Engineer: The starting design is an antibody Fv: VH: QVQLQQPGTELVKPGASVKLSCKASGYTFTDYNMHWVKQRPGQGLEWIGHIDPENGNTNYNEKFKRMATLTVDKSSSTAYMQLSSLTSEDSAVYYCARVLSPNNSALAYWGQGTSVTVSS VL: EIQMTQTTSSLSASLGDRVTISCRASQDLGPHLNWYQQKPDGTVKLLIYYTTVLNSGVPSRFSGSGSGTDYSLTISNLEQEDIATYFCQQSHSEPLTFGGGTKLEIK

Its target is small ribosomal subunit protein mS41 from Mortierellaceae: MNTTTVRCLARIPTGARSLHGGVSMKPVPAPRGSIQDPATFLTKIGRNSVQLADKFKSWDHLFTATTAEMKTEMALSIKQRRWILNWREKYRQGVDLYDIPLKPPKKKTK

Here is the predicted structure of the unmutated complex.
């Protein structure tokens, strides 16, 4: 594991963080339970996200890829980026992954 | 277009060695691992091992470790498998196959296979 | 090493049928299950990777499903060109291992 042996909530003790692209980096959580690689992570969050697994080079990259990198180099759509960004933050916070299926379109907002 | 070209047939005497070739084209040869797979007549598929063409690093199925040697020639974009001390049980079709991506070892591109016949 | 089992070695079906081919692993694979088609002439083609993801150029009548130790390949609306042997394969850990294959025949 590269520098990702840092604890899930390592942001609080001493402000040492990896810098990528000039923004502060949140810690890379250790894989938990059955979720040990990007393909398994992306399978668990649903919405056919597993088809994007090969765009992430490693577990570390799943958590360090910037929004710009996802948009331009990896060509992820706005919906795909939001979904992954939201779930990787939830995972950092200790939330276990689960699938939230998309509801029929006519129930979208109100 | 990704292509993996293999010779169609090889005839080999028992106890001899053979070096099978797999010429790659249509992609950057050193960016993707190359795998080798054995299939005896009427049988299933067995994974032999793979090689990283960039650095020559290999990993083998223990079953084949004593008889198979994987190498590459970067300048000709060609992967090789040498099989030694052949017996009739080694008569099979041998495929080379390239992974889908550096992060995904699904075997996305296959050669036509080389039919090796070991007979006296 | 992970053992892969396809208990059905051959299967007969009619054109237009829906066919399901089963595959069982000796341990949890997560999504790391692939399906291959081998035509009678020996050519091998990746159909599905990560259990459910269709490879480029594969007709949409093919689909994959499963999790844990139980996986399936489904072919809807069977066509003549689907005469082949189908192999599951795990890429969870080396050595990579294949199921024994399921030969699909029409009629």
């Amino acid at each position: 594991m590269n520098t990702t042996t840092v604890r899930c909530l390592a942001r609080i003790p001493t402000g040492a963080r990896s810098l990528h692209g000039g923004v502060s980096m949140k810690p890379v959580p250790a894989p938990r339970g059955s979720i040990q690689d990007p393909a398994t992570f992306l399978t668990k969050i649903g919405r056919n996200s597993v088809q994007l697994a090969d765009k992430f080079k490693s577990w570390d990259h799943l958590f360090t890829a910037t929004t710009a990198e996802m948009k331009t180099e990896m060509a992820l759509s706005i919906k795909q980026r939001r979904w992954i960004l939201n779930w990787r933050e939830k995972y950092r916070q200790g939330v276990d992954l689960y699938d939230i299926p998309l509801k029929p379109p006519k129930k979208k907002t109100k | 277009q990704v292509q993996l070209q293999q010779p169609g047939t090889e005839l080999v005497k028992p106890g001899a060695s053979v070096k099978l070739s797999c010429k790659a084209s249509g992609y950057t040869f050193t960016d993707y691992n190359m795998h080798w797979v054995k299939q005896r007549p009427g049988q299933g598929l067995e994974w032999i091992g793979h090689i990283d063409p960039e650095n020559g690093n290999t990993n083998y199925n223990e079953k084949f470790k004593r008889m198979a040697t994987l190498t590459v020639d970067k300048s000709s974009s060609t992967a090789y498998m040498q099989l030694s001390s052949l017996t009739s049980e080694d008569s099979a079709v041998y495929y080379c196959a390239r992974v889908l991506s550096p992060n995904n070892s699904a075997l996305a591109y296959w050669g036509q296979g080389t039919s090796v016949t070991v007979s006296s | 090493e992970i053992q892969m089992t396809q208990t059905t070695s051959s299967l007969s079906a009619s054109l237009g049928d829906r066919v399901t081919i089963s595959c069982r692993a000796s341990q949890d694979l997560g999504p790391h299950l692939n399906w291959y088609q081998q035509k009678p002439d020996g050519t091998v083609k990746l159909l599905i990777y990560y259990t459910t993801v269709l490879n480029s150029g594969v007709p949409s009548r093919f689909s994959g499903s499963g999790s844990g130790t139980d996986y399936s390949l489904t072919i809807s609306n069977l066509e003549q060109e689907d005469i082949a042997t189908y192999f599951c394969q795990q890429s969870h850990s080396e050595p990579l291992t294949f199921g024994g294959g399921t030969k699909l025949e029409i009629k």

Numbering is sequential along each chain. How does the Fv sit?

Analyst: All structures and binding outcomes here are computed, not measured. VL Y50 in CDR-L2 lies against target A39, V50, A53 and D54, all in helices, and hydrogen-bonds to D54. VL V53 meets target Q51. In CDR-L1, VL P31 rests on target A39 and T40, and VL H32 hydrogen-bonds to target D37. In CDR-H3, VH N103 touches target K57 and hydrogen-bonds to the F56 backbone, while VH N104 touches and hydrogen-bonds to target D54.

Engineer: What does the first trial, VH N103->R / VL Y49->K, do?

Analyst: It is predicted to be advantageous, and both mutations carry forward. Framework VL Y49 only grazes target D54, whereas lysine forms a salt bridge with it. VH R103 keeps target K57 but loses the backbone bond, and VL V53 gains target V50. The charge pairing plausibly helps, though neither mutation is tested alone.

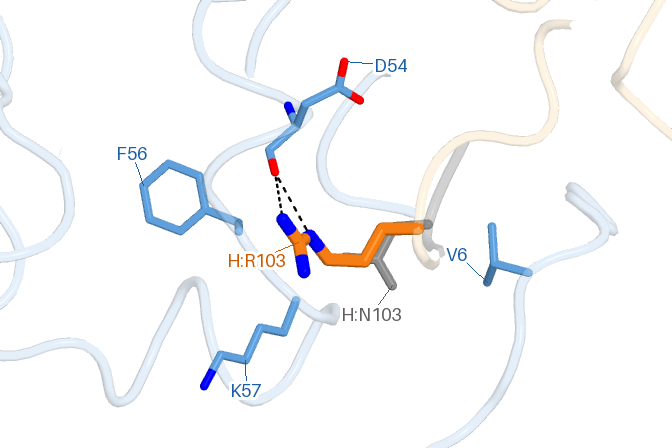
VH N103->R near target F56 and K57, with the old binder laid onto the new pose, the old side chain gray, the new orange and target residues blue. In every panel, a dashed line is a polar contact in that particular model; some don't hold up in repeat predictions, and the text doesn't count them.

Engineer: And VH Y32->L / VH R103->K / VL P31->T?

Analyst: That is a poorer predicted binder than the best design so far. VH 32 stays off the target, and VH 103 still touches target K57. VL T31 keeps target A39 but trades T40 for contact and a hydrogen bond with T43. Proline's rigid ring may suit this helical surface better.

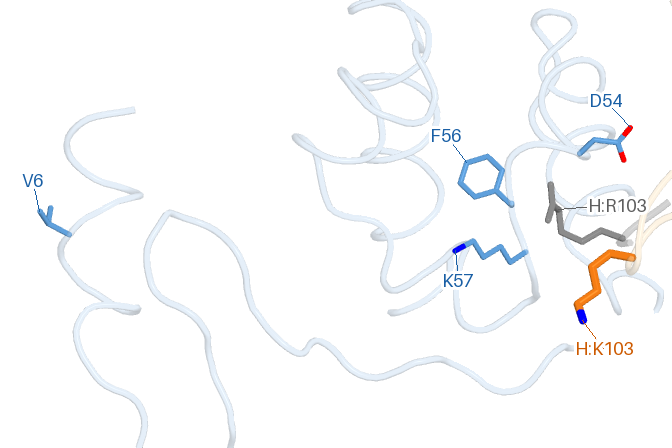
VH R103->K beside target D54, F56 and K57.

Engineer: What about VH H50->D / VL E94->A?

Analyst: The pair is predicted to be tolerated, with no gain, and is not kept. VH D50 merely brushes target T5, and VL 94 has no lasting contact either way, so both appear peripheral.

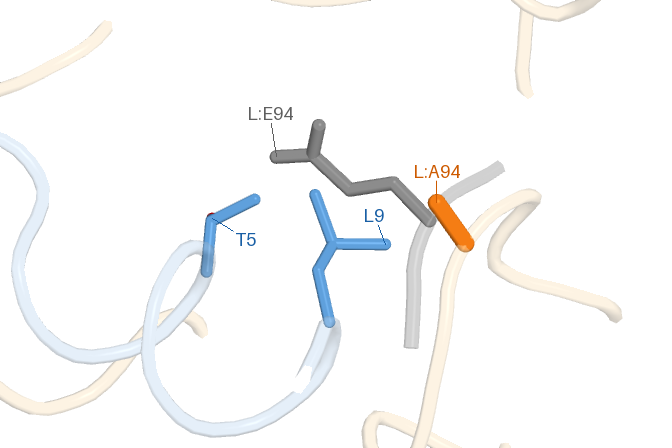
VL E94->A with target T5 and L9.

Engineer: How does VL Y50->K / VL S91->G fare?

Analyst: It is predicted to destabilize the complex severely, and no reliable pose emerges. VL S91 has no steady contact to lose, so the likelier cause is removing the VL Y50 ring from the target's small hydrophobic patch of A39, V50 and A53.

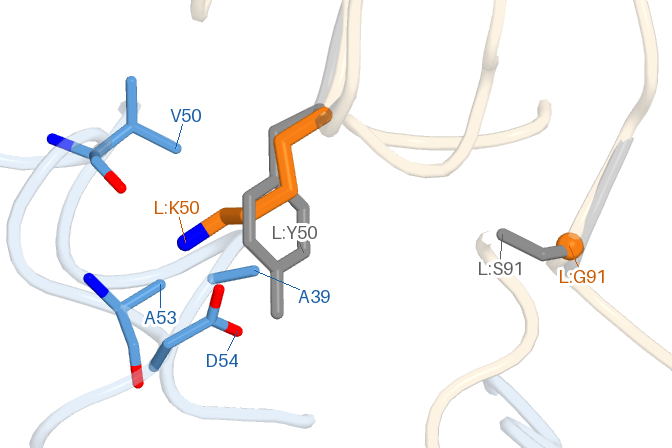
VL Y50->K / VL S91->G laid onto the earlier design's pose, with target A39, V50, A53 and D54.

Engineer: What happens with VL P31->L / VL H32->F?

Analyst: This is computed to be strongly unfavorable, leaving the binder's placement uncertain. Phenylalanine cannot reproduce histidine's hydrogen bond to target D37, and leucine may fit poorly where proline meets target A39 and T40. Either could be responsible.

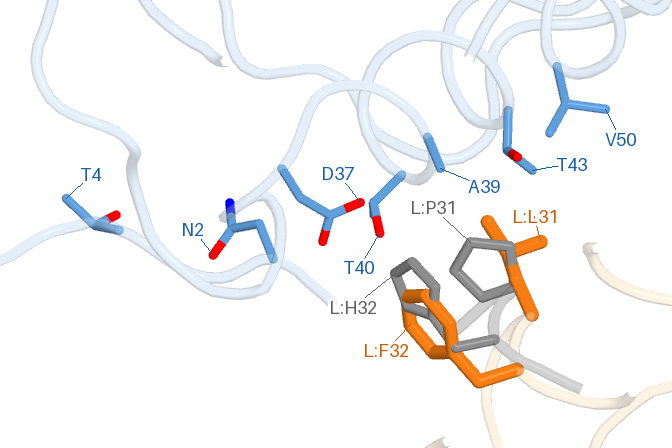
VL P31->L / VL H32->F near target D37, A39 and T40.

Engineer: And VL Y50->P / VL S91->Y?

Analyst: It is a far poorer predicted binder, without a dependable pose. Proline offers neither tyrosine's broad face nor its hydroxyl for target D54, and a tyrosine at VL 91, previously out of contact, evidently does not compensate.

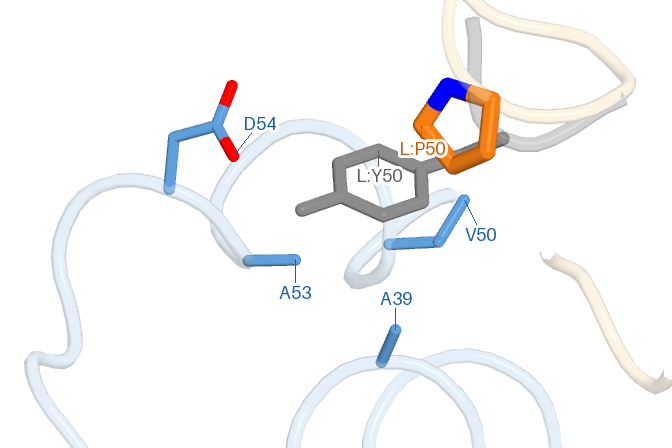
VL Y50->P laid onto the earlier design's pose, with target A39, V50, A53 and D54.

Engineer: What comes of VH D52->W / VL H92->Y?

Analyst: Predicted binding is essentially unchanged, so the best design so far stands. The pose shifts, but neither position holds the target before or after, which may be why larger aromatics are accommodated.

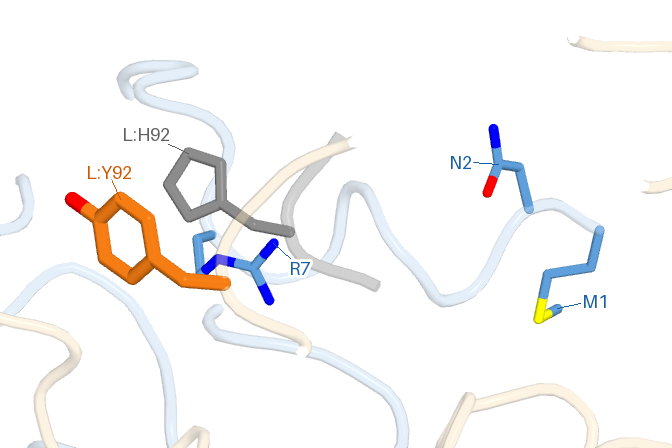
VL H92->Y with target M1, N2 and R7.

Engineer: How about VH N33->H / VL Y50->F / VL V53->Y?

Analyst: Together they are predicted to be very damaging, and the new contacts cannot be trusted. VH N33 has no stable contact beforehand. Phenylalanine at VL 50 lacks the hydroxyl for target D54, while tyrosine at VL 53 might crowd target V50 and Q51, where valine fits.

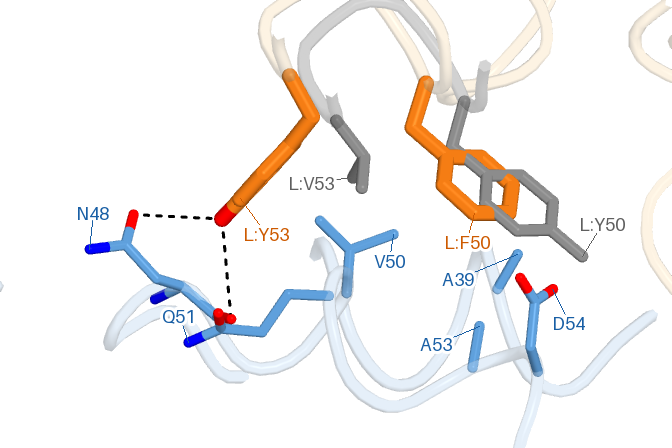
VL Y50->F / VL V53->Y beside target V50, Q51 and D54.

Engineer: What does VL P31->G / VL H92->I give?

Analyst: A much poorer predicted binder, with no clear placement. Glycine removes the ring lying on target A39 and T40 and probably loosens CDR-L1. VL H92 has no steady contact and accepts tyrosine in an earlier trial, so suspicion falls mainly on losing proline.

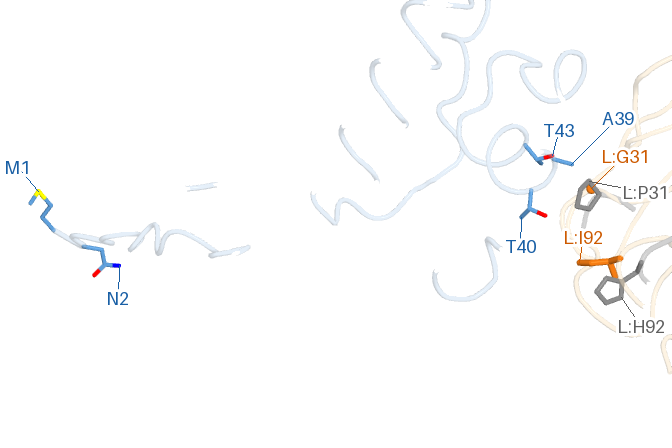
VL P31->G / VL H92->I with target A39, T40 and T43.

Engineer: And VH L100->N / VL G30->L?

Analyst: These are predicted to stabilize the complex, and both are kept. VL L30 reaches target T43, which glycine has no side chain to do, and that added nonpolar contact may explain the gain. VH 100 only skims target D54 before and after. Elsewhere, VL P31 gains target V50, and VH N104 loses its packing against target D54.

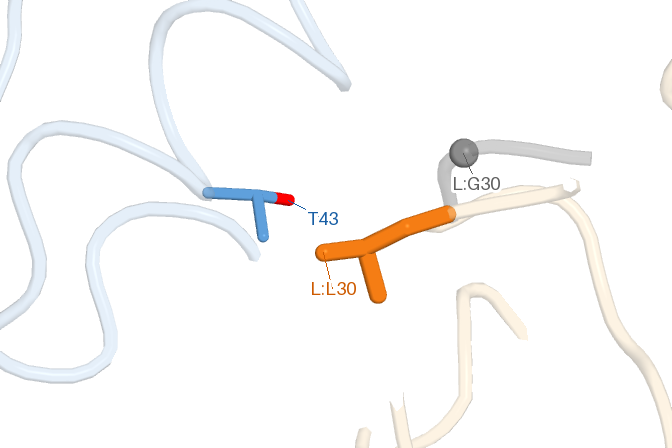
VL G30->L beside target T43.

Engineer: What about VH D52->P / VH R103->P / VL L96->A?

Analyst: The set is computed to be neutral and is not adopted. In the best design so far, VH D52 has a salt bridge to target R7, which proline loses. VH P103 still meets target K57, and VL 96 stays out of contact. As the pose shifts, VH N100 hydrogen-bonds to target D54 and VH N104 settles against it, perhaps offsetting the loss.

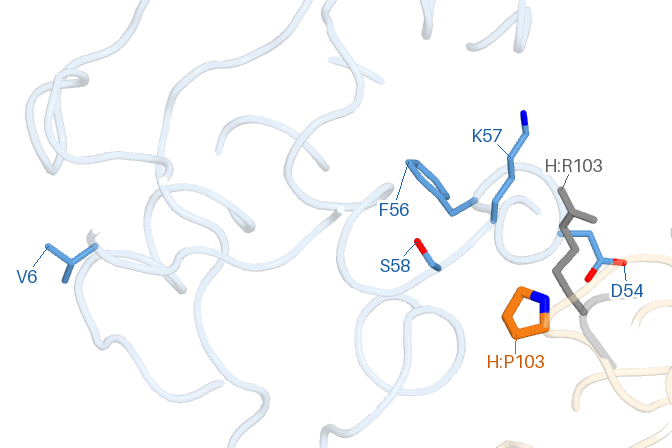
VH R103->P near target F56, K57 and S58.

Engineer: How does VH D52->S / VH S101->K / VH N104->K do?

Analyst: It is a better predicted binder and becomes the best design so far. The pose shifts. VH K101 lies against target D54 in place of serine's hydrogen bond, VH 104 moves its hydrogen bond from D54 to the target's F56 backbone, and VH N100 gains one to D54. VH 52 loses target R7, and VH R103 loses target K57. More positive charge near the acidic D54 may help, but the contributions cannot be separated.

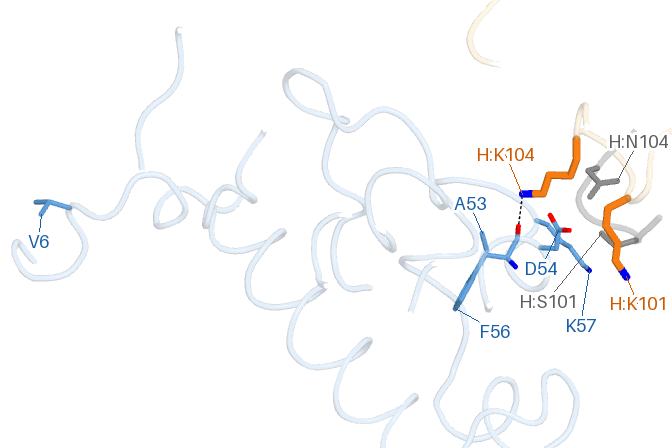
VH N104->K / VH S101->K beside target D54 and F56.

Engineer: What follows from VL P31->A / VL Y50->F?

Analyst: The result is computed to be highly unfavorable. VL F50 still covers target A39, V50 and A53 but loses D54, hydrogen bond included. Where VL P31 spans target A39, T40 and T43, alanine only grazes T43. VL L30 also loses target T43, and VL H32 loses a hydrogen bond it has by now to target T40. A new one from VL T52 to target Q51 apparently cannot make up for this.

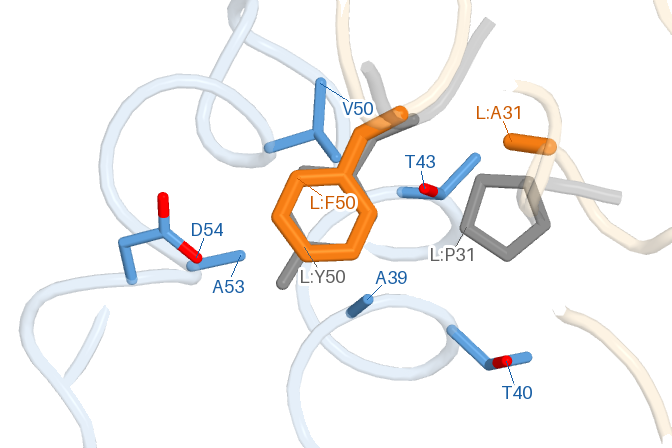
VL Y50->F / VL P31->A with target A39, T40, T43 and D54.

Engineer: And VL D28->N / VL Y50->R?

Analyst: That is predicted to destabilize the complex greatly, and no credible pose results. VL D28 has no regular contact. Arginine could in principle pair with target D54, but as with lysine, charge seems no substitute for tyrosine's fit.

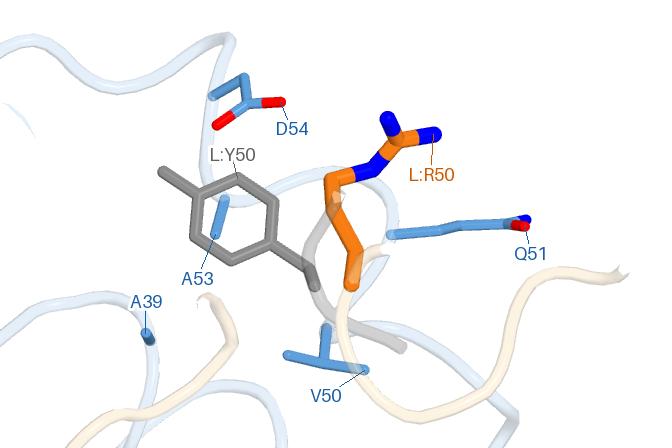
VL Y50->R near target A39, V50, A53 and D54.

Engineer: What is the effect of VH K104->R / VL D28->L?

Analyst: It is predicted to be damaging. VH R104 keeps the bond to the target's F56 backbone and adds a salt bridge to D54, while VL 28 remains off the target. The contacts do not explain the decline.

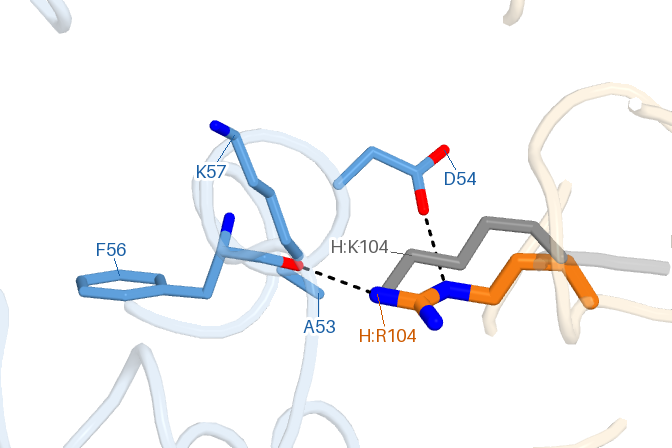
VH K104->R beside target D54 and F56.

Engineer: How about VL L30->Q / VL P31->F / VL Y50->W?

Analyst: This is a far poorer predicted binder, with its pose unresolved. Glutamine replaces the nonpolar side chain on target T43, and the larger rings may not fit around target A39, which proline and tyrosine both touch.

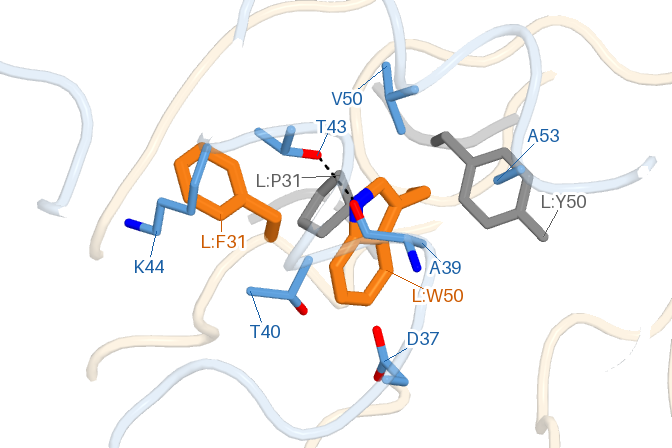
VL Y50->W / VL P31->F with target A39, T40, T43 and V50.

Engineer: Which design is best overall?

Analyst: The one carrying VH D52->S / VH L100->N / VH S101->K / VH N103->R / VH N104->K / VL G30->L / VL Y49->K. It is a far better predicted binder than the start, with a confidently modelled interface. Its sequence is: VH: QVQLQQPGTELVKPGASVKLSCKASGYTFTDYNMHWVKQRPGQGLEWIGHISPENGNTNYNEKFKRMATLTVDKSSSTAYMQLSSLTSEDSAVYYCARVNKPRKSALAYWGQGTSVTVSS VL: EIQMTQTTSSLSASLGDRVTISCRASQDLLPHLNWYQQKPDGTVKLLIKYTTVLNSGVPSRFSGSGSGTDYSLTISNLEQEDIATYFCQQSHSEPLTFGGGTKLEIK

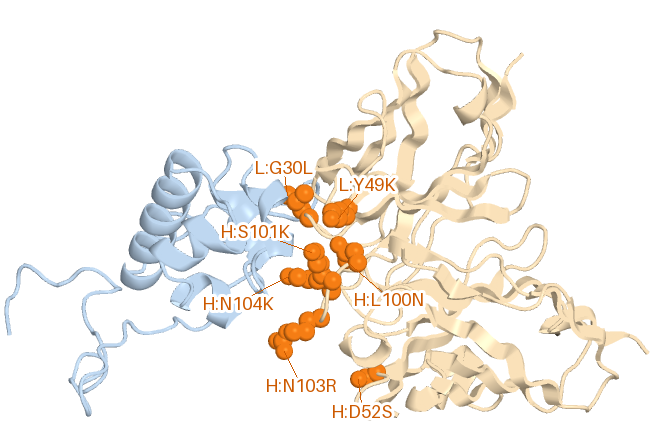
The whole final complex, with the target pale blue, the binder pale orange and side chains that differ from the start as orange spheres.

Engineer: What does this target want from a binder?

Analyst: The predictions favor tyrosine at VL 50, covering target A39, V50 and A53 while hydrogen-bonding to D54, and compact VL V53 against target V50 and Q51. Along target D37 to T43, they favor nonpolar VL L30, rigid VL P31 and hydrogen-bonding VL H32. Around target D54, they favor positive or polar partners, namely VL K49, VH N100 and VH K101, with VH K104 bonding to the target's F56 backbone.

They argue against replacing VL Y50 or VL P31, since every trial doing so fares worse, although always alongside other mutations. Changes confined to peripheral positions bring no predicted gain, and an extra salt bridge to target D54 does not guarantee one.